Biochemist: The target is a bacterial DUF2283 domain-containing protein, with this sequence: MNVRYDKEGDILYILSSEGPVKDTVEVGEDVFLEIGENNEIVGIEIWQARKNVFIELIRYIEDIKNSVEHKIAG

The starting nanobody, numbered sequentially along its chain, is: QVQLVESGGGLVQTGDSLRLSCAASGRTSGINKMGWFRQAPGKERELVAAIIISTGKTYYADFAKGRFTISRDNAKNMLYLRMSSLKPEDTAVYYCAAETGGGFITSADDYSYWGQGTQVTVSS

Folding the sequences together gives this model.
């Protein structure tokens, strides 16, 4: 599974497999799922990645940091 | 197995409008995304606009927003780019591209099928 990021377009792409795309489905605002002929996920394209991914990732990292600090202090 | 032929390029003046067309033929039913790219001399190809075929969602490069419109006529297998308020920096060869597999809508490397290009020259 490969993750690629286009800085100029602010698009994150998560490639699961190569192959024909049977259908592309918008599963959320700016989130597109590419479905292969065997109903496998070929890829996920996320537009506006700074807004849609990186903010949530920062929150997740903060949660991990808080959990680690609690564990160490305790 | 997909052939793309662009047309509609030419010499225009600053402020003019121009419509580019791309005729797709061959095994077009598998196309999941199409786009327009441009290449000025000495520069890399860059995205202008793209469309996801199944959803109709469009993506525009920042320089194209508000000035260019991508559209598609599915019945005719035609892709269009209407360009308005043209500037000298829009001078480039414009390419139609299509893809049947996965990848970035914005990355030229992720498109397998390309036309031969049509020249747009905008004089000052």
């Amino acid at each position: 599974m490969n993750v690629r990021y286009d800085k100029e377009g602010d698009i994150l792409y998560i490639l699961s497999s190569e192959g024909p795309v049977k259908d592309t489905v918008e599963v959320g605002e700016d989130v597109f799922l590419e479905i292969g002929e065997n109903n496998e996920i070929v890829g996920i394209e996320i537009w506006q990645a700074r807004k849609n991914v990186f903010i949530e990732l920062i929150r997740y990292i903060e949660d991990i940091k808080n959990s680690v600090e609690h564990k160490i202090a305790g | 197995q997909v052939q793309l032929v662009e047309s509609g390029g030419g010499l225009v003046q600053t402020g003019d409008s121009l419509r580019l067309s791309c005729a797709a033929s061959g095994r077009t039913s598998g196309i999941n995304k199409m786009g327009w790219f441009r290449q000025a001399p000495g520069k890399e190809r860059e995205l202008v606009a793209a469309i996801i075929i199944s959803t109709g969602k469009t993506y525009y490069a920042d320089f194209a927003k508000g000035r260019f419109t991508i559209s598609r006529d599915n019945a005719k297998n035609m892709l269009y780019l209407r360009m308005s308020s043209l500037k000298p920096e829009d001078t480039a060869v414009y390419y139609c591209a299509a893809e049947t597999g996965g990848g970035f809508i914005t990355s030229a490397d992720d498109y397998s099928y390309w036309g031969q290009g049509t020249q747009v020259t905008v004089s000052s």

Structural biologist: Every structure and binding effect here is computed rather than measured, so read each as a prediction.

Biochemist: The first variant changes the binder's Gly102 to Leu in CDR3. The glycine only grazes the target's Tyr13, Gly19, Val21, Glu34 and Val42. Does leucine improve binding?

Structural biologist: No, it is predicted to bind worse, with no reliable pose. Leucine may be too bulky there. We keep the starting design as the current lead.

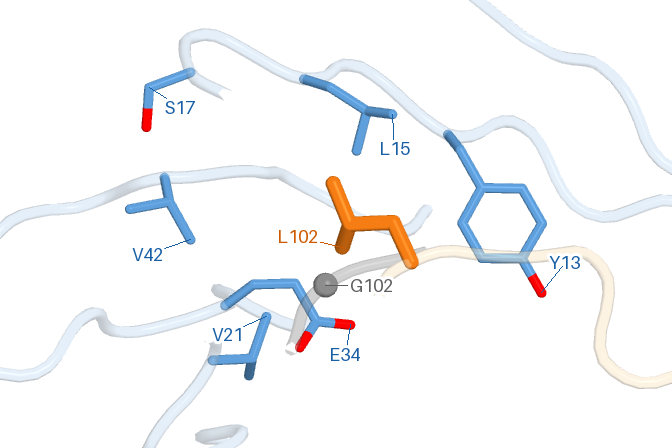
Gly102 to Leu near the target's Tyr13, Val21 and Val42, with the old residue gray, the new one orange and the target blue. Each close-up shows one of several predicted models, with close polar atoms joined by dashes; the text follows the consensus of the predictions, so the two can differ.

Biochemist: The binder's Ile52, in CDR2, rests against the target's Thr24, Phe32 and Trp47. Is binding preserved with Ile52 to Leu?

Structural biologist: No, predicted binding is reduced, and the placement becomes uncertain. Leucine is equally hydrophobic but branches differently, so shape probably matters.

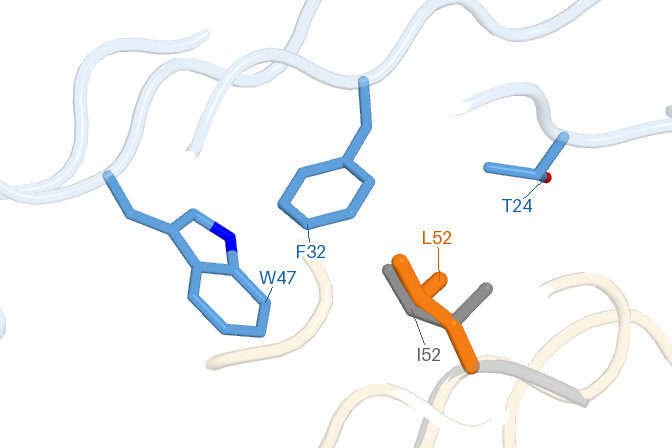
Ile52 to Leu, overlaid on the earlier pose, with the target's Thr24, Phe32 and Trp47.

Biochemist: Next come Gly30 to Ser in CDR1, with Thr100 to Pro and Gly103 to Leu in CDR3. Gly30 brushes the target's Val21, Thr100 pairs backbones with it, and Gly103's backbone hydrogen-bonds to the target's Tyr13 and Glu34. Is binding diminished?

Structural biologist: Yes, in the prediction, and no dependable pose emerges. Proline lacks a backbone NH and could disturb the pairing, but the three effects can't be separated.

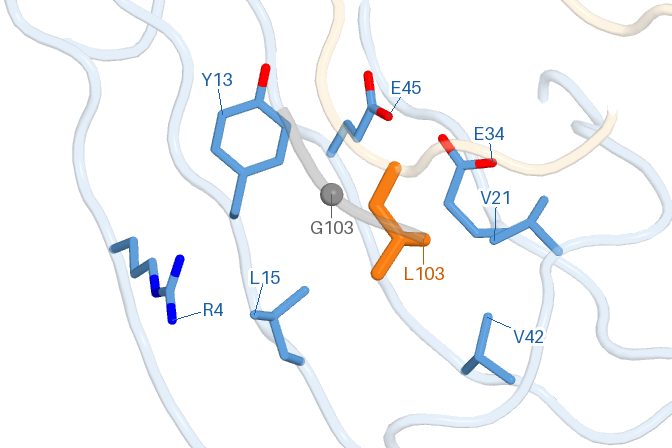
Gly103 to Leu among the target's Tyr13, Leu15, Val21 and Glu34.

Biochemist: Back to the binder's Ile52, against the target's Thr24, Phe32 and Trp47. What's the effect of Ile52 to Thr?

Structural biologist: Negative, as modeled, with no convincing pose. Threonine keeps the branching but is smaller and polar. This aromatic patch seems to need both isoleucine's shape and its hydrophobic bulk.

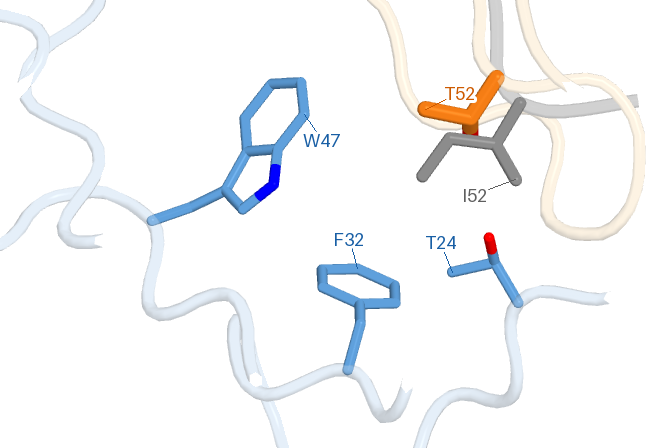
Ile52 to Thr beside the target's Thr24, Phe32 and Trp47.

Biochemist: Does Gly103 to Ile alone help, where the binder's backbone bonds to the target's Tyr13 and Glu34?

Structural biologist: No, predicted binding stays about the same. Isoleucine lies against the target's Tyr13, Leu15, Glu18 and Val21, and the pose shifts. New contacts include a backbone pairing of the binder's Gly101 with the target's Val21, while losses include the salt bridge from the binder's Lys57 to the target's Glu26. These may cancel out, and the current lead stands.

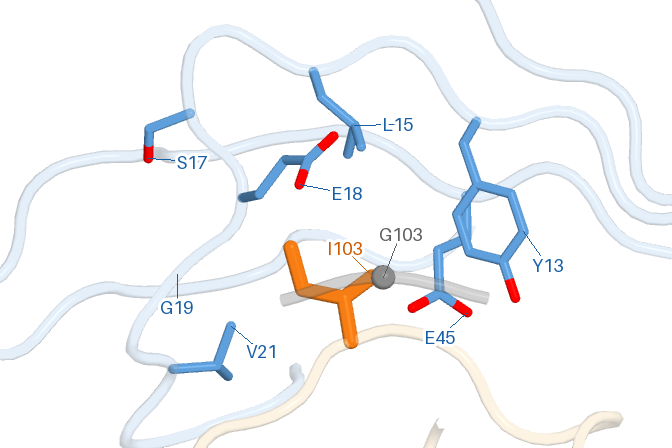
Gly103 to Ile with the target's Tyr13, Leu15, Glu18 and Val21.

Biochemist: The binder's Thr100 makes that backbone hydrogen bond with the target's Val21. Is binding preserved with Thr100 to Ile?

Structural biologist: No, it is expected to drop, and the pose is unresolved. Isoleucine could make the same backbone bond, so that contact doesn't explain the loss.

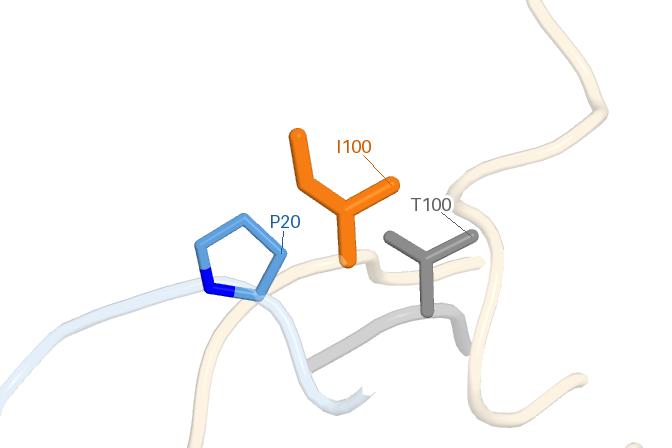
Thr100 to Ile near the target's Pro20.

Biochemist: The binder's Thr58, in CDR2, makes only glancing contact with the target's Trp47. Is binding diminished with Thr58 to Ala?

Structural biologist: No, the prediction has it enhanced, and this becomes the current lead. Alanine is just as marginal to Trp47, so the contacts offer no explanation.

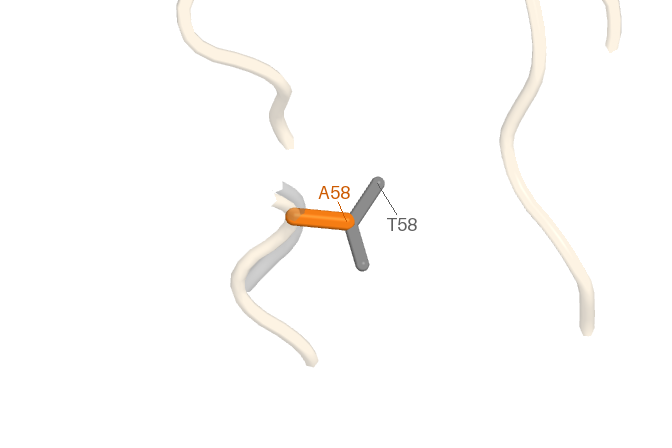
Thr58 to Ala, with no target residue close enough to draw.

Biochemist: And Ala58 to Arg, at that same fringe of the target's Trp47? What's the effect?

Structural biologist: Strongly negative in the model, with no trustworthy pose. Perhaps a long, charged side chain disturbs CDR2, whose neighboring residues contact the target. Alanine stays.

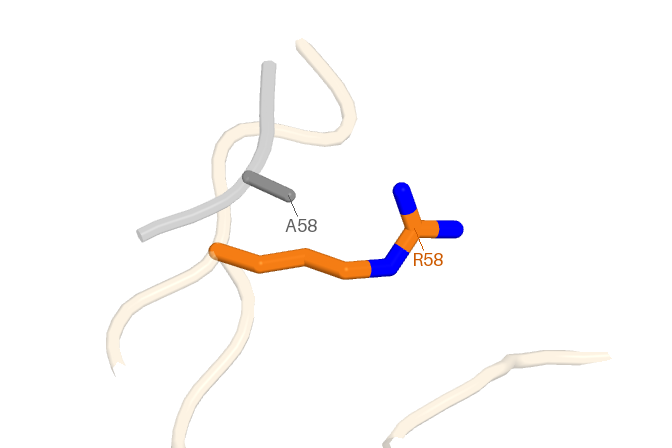
Ala58 to Arg, with no target residue within drawing range.

Biochemist: In CDR3, the binder's Ile105 leans on the target's Glu45 and Trp47, and its backbone bonds to Glu45. Does Ile105 to Lys improve binding?

Structural biologist: No, computed binding is worse, and the arrangement is uncertain. Lysine might pair with glutamate, but hydrophobic packing against the tryptophan probably matters more.

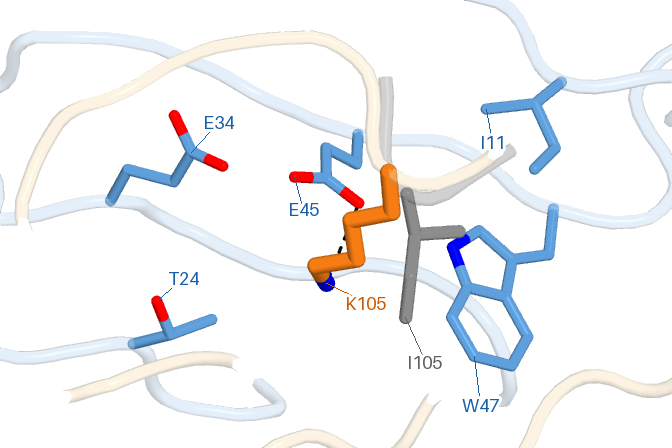
Ile105 to Lys near the target's Glu34, Glu45 and Trp47.

Biochemist: Its neighbor Phe104 lies across the target's Arg4, Tyr5, Asp6, Ile11 and Tyr13. Is binding preserved with Phe104 to Met?

Structural biologist: Preserved and greatly improved, by prediction, so this is now the current lead. Methionine contacts Asp6, Ile11 and Tyr13, and the binder's Asn32 gains a hydrogen bond to the target's Thr24. A flexible chain may settle onto these strands more easily than a rigid ring.

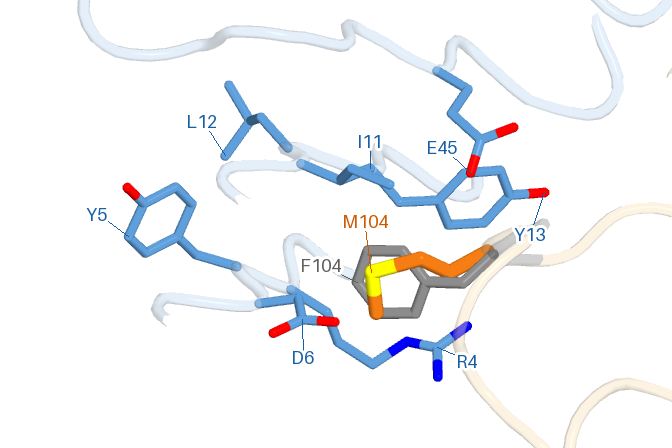
Phe104 to Met with the target's Arg4, Asp6, Ile11 and Tyr13.

Biochemist: The binder's Thr55, in CDR2, skims the target's Thr24, Glu26 and Phe32. Is binding diminished with Thr55 to Val?

Structural biologist: No, modeled binding is enhanced, and we carry valine forward. It nestles against the target's Thr24, Val25 and Phe32. The binder's Ser54 gains a hydrogen bond to the target's Asp23, though Asn32 loses its bond to Thr24. Swapping a hydroxyl for a methyl likely suits this largely nonpolar patch.

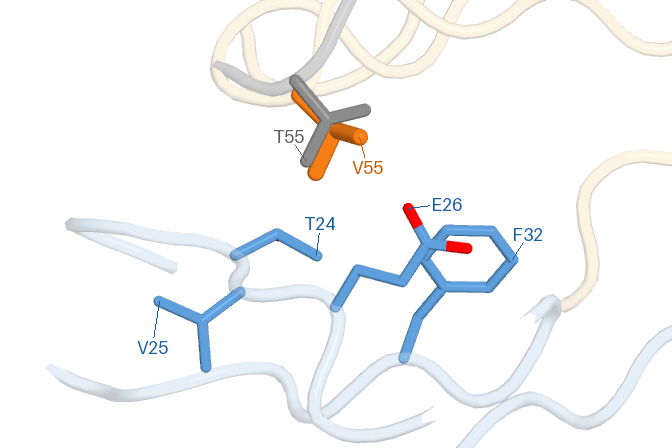
Thr55 to Val beside the target's Thr24, Val25, Glu26 and Phe32.

Biochemist: Nearby, the binder's Lys57 forms salt bridges with the target's Glu26 and Asp30 and rests on Phe32 and Trp47. What does Lys57 to His do?

Structural biologist: Hurts, according to the prediction. Histidine keeps the aromatic contacts and hydrogen-bonds to Glu26, but both salt bridges go. It probably lacks the reach and charge these acids favor.

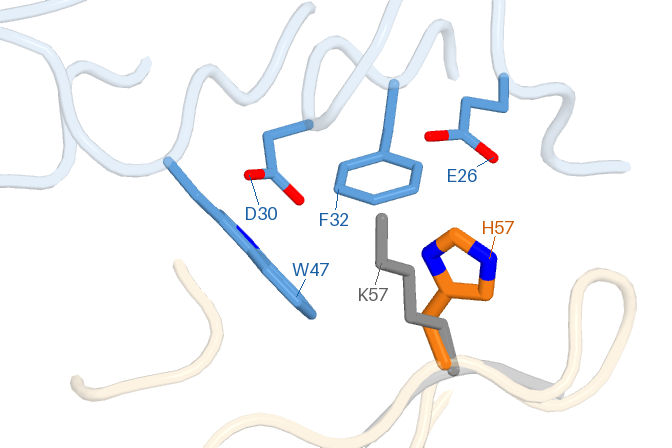
Lys57 to His with the target's Glu26, Asp30, Phe32 and Trp47.

Biochemist: The binder's Gly101, in CDR3, sits loosely by the target's Gly19, Pro20 and Val21. Does Gly101 to Ala strengthen binding?

Structural biologist: No, predicted binding hardly changes. Alanine touches that loop just as lightly, so its methyl seems to add little. We keep glycine.

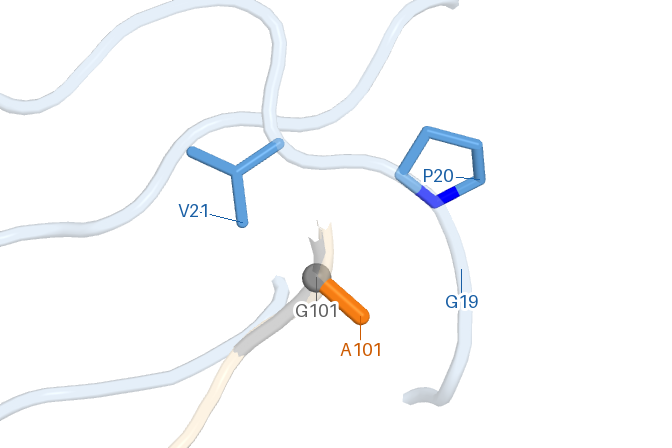
Gly101 to Ala by the target's Gly19, Pro20 and Val21.

Biochemist: In CDR2, the binder's Tyr59 hydrogen-bonds to the backbone of the target's Gly9 and contacts Ile11 and Trp47. Is binding preserved with Tyr59 to Phe?

Structural biologist: Yes, essentially preserved in the model. Phenylalanine packs against all three but loses the hydrogen bond, and the binder's Lys33 loses a salt bridge to the target's Glu45. The ring appears to matter more than the hydroxyl. The current lead keeps tyrosine.

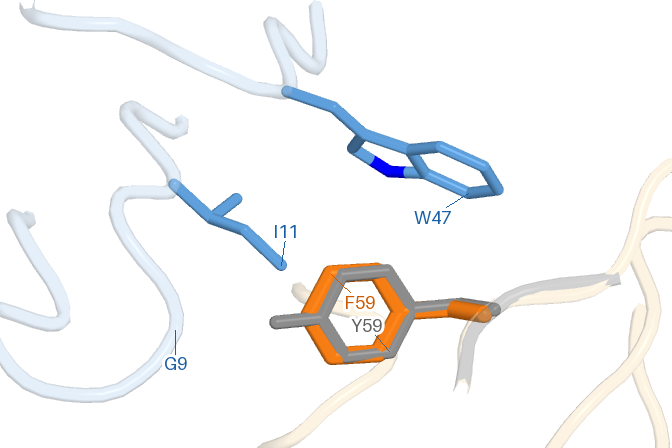
Tyr59 to Phe with the target's Gly9, Ile11 and Trp47.

Biochemist: Now Glu99 to Met, Gly101 to Ala and Gly102 to Ala together in CDR3. Glu99 has no steady target contact, and both glycines lightly touch the target around Gly19 and Val21. Is binding diminished?

Structural biologist: No, it is predicted to be enhanced, and all three enter the current lead. Ala102 pairs backbones with the target's Gly19 and contacts Val42, while Met99 and Ala101 add no contacts. Fewer glycines may steady the loop, but no single replacement can take the credit, and Ala101 alone is neutral.

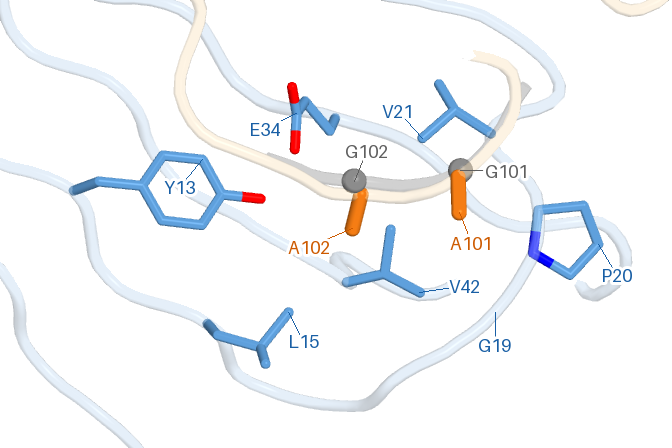
Gly102 to Ala and Gly101 to Ala near the target's Gly19, Pro20, Val21 and Val42.

Biochemist: What's the effect of Lys33 to Tyr in CDR1, with Ser54 to Thr and Val55 to Arg? On the target, Lys33 forms salt bridges with Glu34 and Glu45, Ser54 bonds to Asp23 and Thr24's backbone, and Val55 rests on Thr24, Val25 and Phe32.

Structural biologist: Sharply negative, as computed. Tyr33 contacts Thr24 but only hydrogen-bonds to the glutamates, Thr54 keeps just the Asp23 bond, and Arg55 trades its packing for a salt bridge with Asp23. The binder's Ile52 also loses the target's Trp47, and Lys57 loses Asp30. Lost charge pairing and packing plausibly both contribute, though neither is isolated.

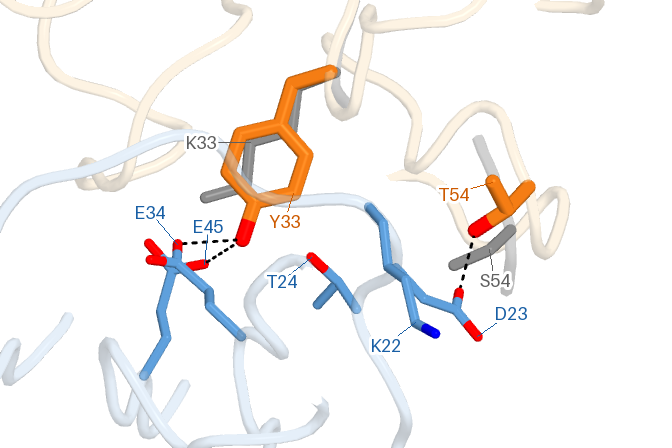
Lys33 to Tyr and Ser54 to Thr with the target's Asp23, Thr24, Glu34 and Glu45.

Biochemist: The binder's Ala102 pairs with the target's Gly19 and touches Val42. Does Ala102 to Met improve binding?

Structural biologist: No, it is expected to bind worse. Methionine keeps the backbone bond but leaves Val42 for Leu15, Glu18 and Gly19, while the binder's Ser107 gains a hydrogen bond to the target's Arg4. As with leucine, the side chain may be too large.

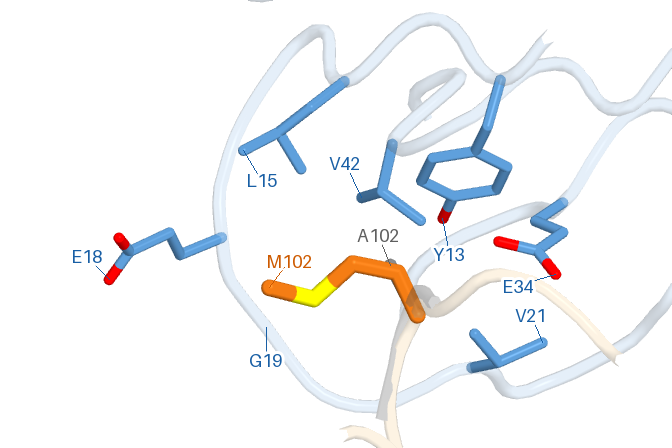
Ala102 to Met among the target's Leu15, Glu18, Gly19 and Val42.

Biochemist: Which design comes out best overall?

Structural biologist: The one carrying Val55, Ala58, Met99, Ala101, Ala102 and Met104. It has a confidently modeled interface and is predicted to bind far better than the start: QVQLVESGGGLVQTGDSLRLSCAASGRTSGINKMGWFRQAPGKERELVAAIIISVGKAYYADFAKGRFTISRDNAKNMLYLRMSSLKPEDTAVYYCAAMTAAGMITSADDYSYWGQGTQVTVSS

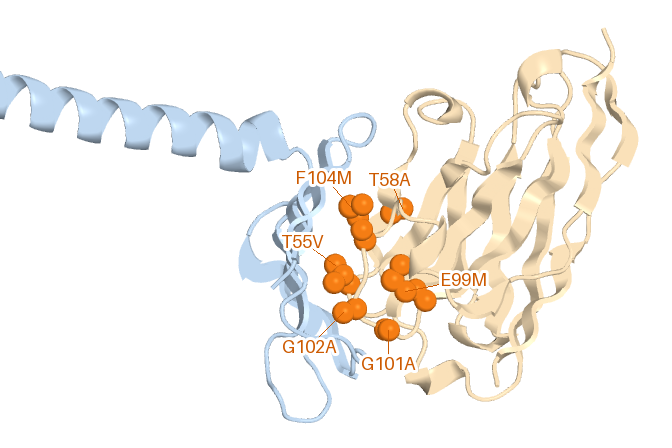
The final complex, with the target pale blue, the binder pale orange and the changed side chains as orange spheres.

Biochemist: So what does this target want from a binder?

Structural biologist: The predictions favor well-fitted hydrophobic side chains on its strands. That means the binder's Ile52, Val55 and Ile105 around the target's Thr24, Phe32 and Trp47, an aromatic ring at binder position 59, and Met104 over the target's Ile11 and Tyr13.

They also favor keeping complementary charges, with the binder's Lys57 facing Glu26 and Asp30, and probably Lys33 facing Glu34 and Glu45. The binder's Asp110 pairs with Arg4, and its Ser54 and Thr106 bond to Asp23 and Asp6, though none of these three is varied alone.

CDR3 grips the target's Gly19 and Val21 through backbone bonds, and fares best with Thr100 and a small residue at 102. Binder position 58 also favors something small. Avoid bulk at 102, arginine at 58, lysine at 105 and histidine at 57, and be wary of even conservative replacements for Ile52.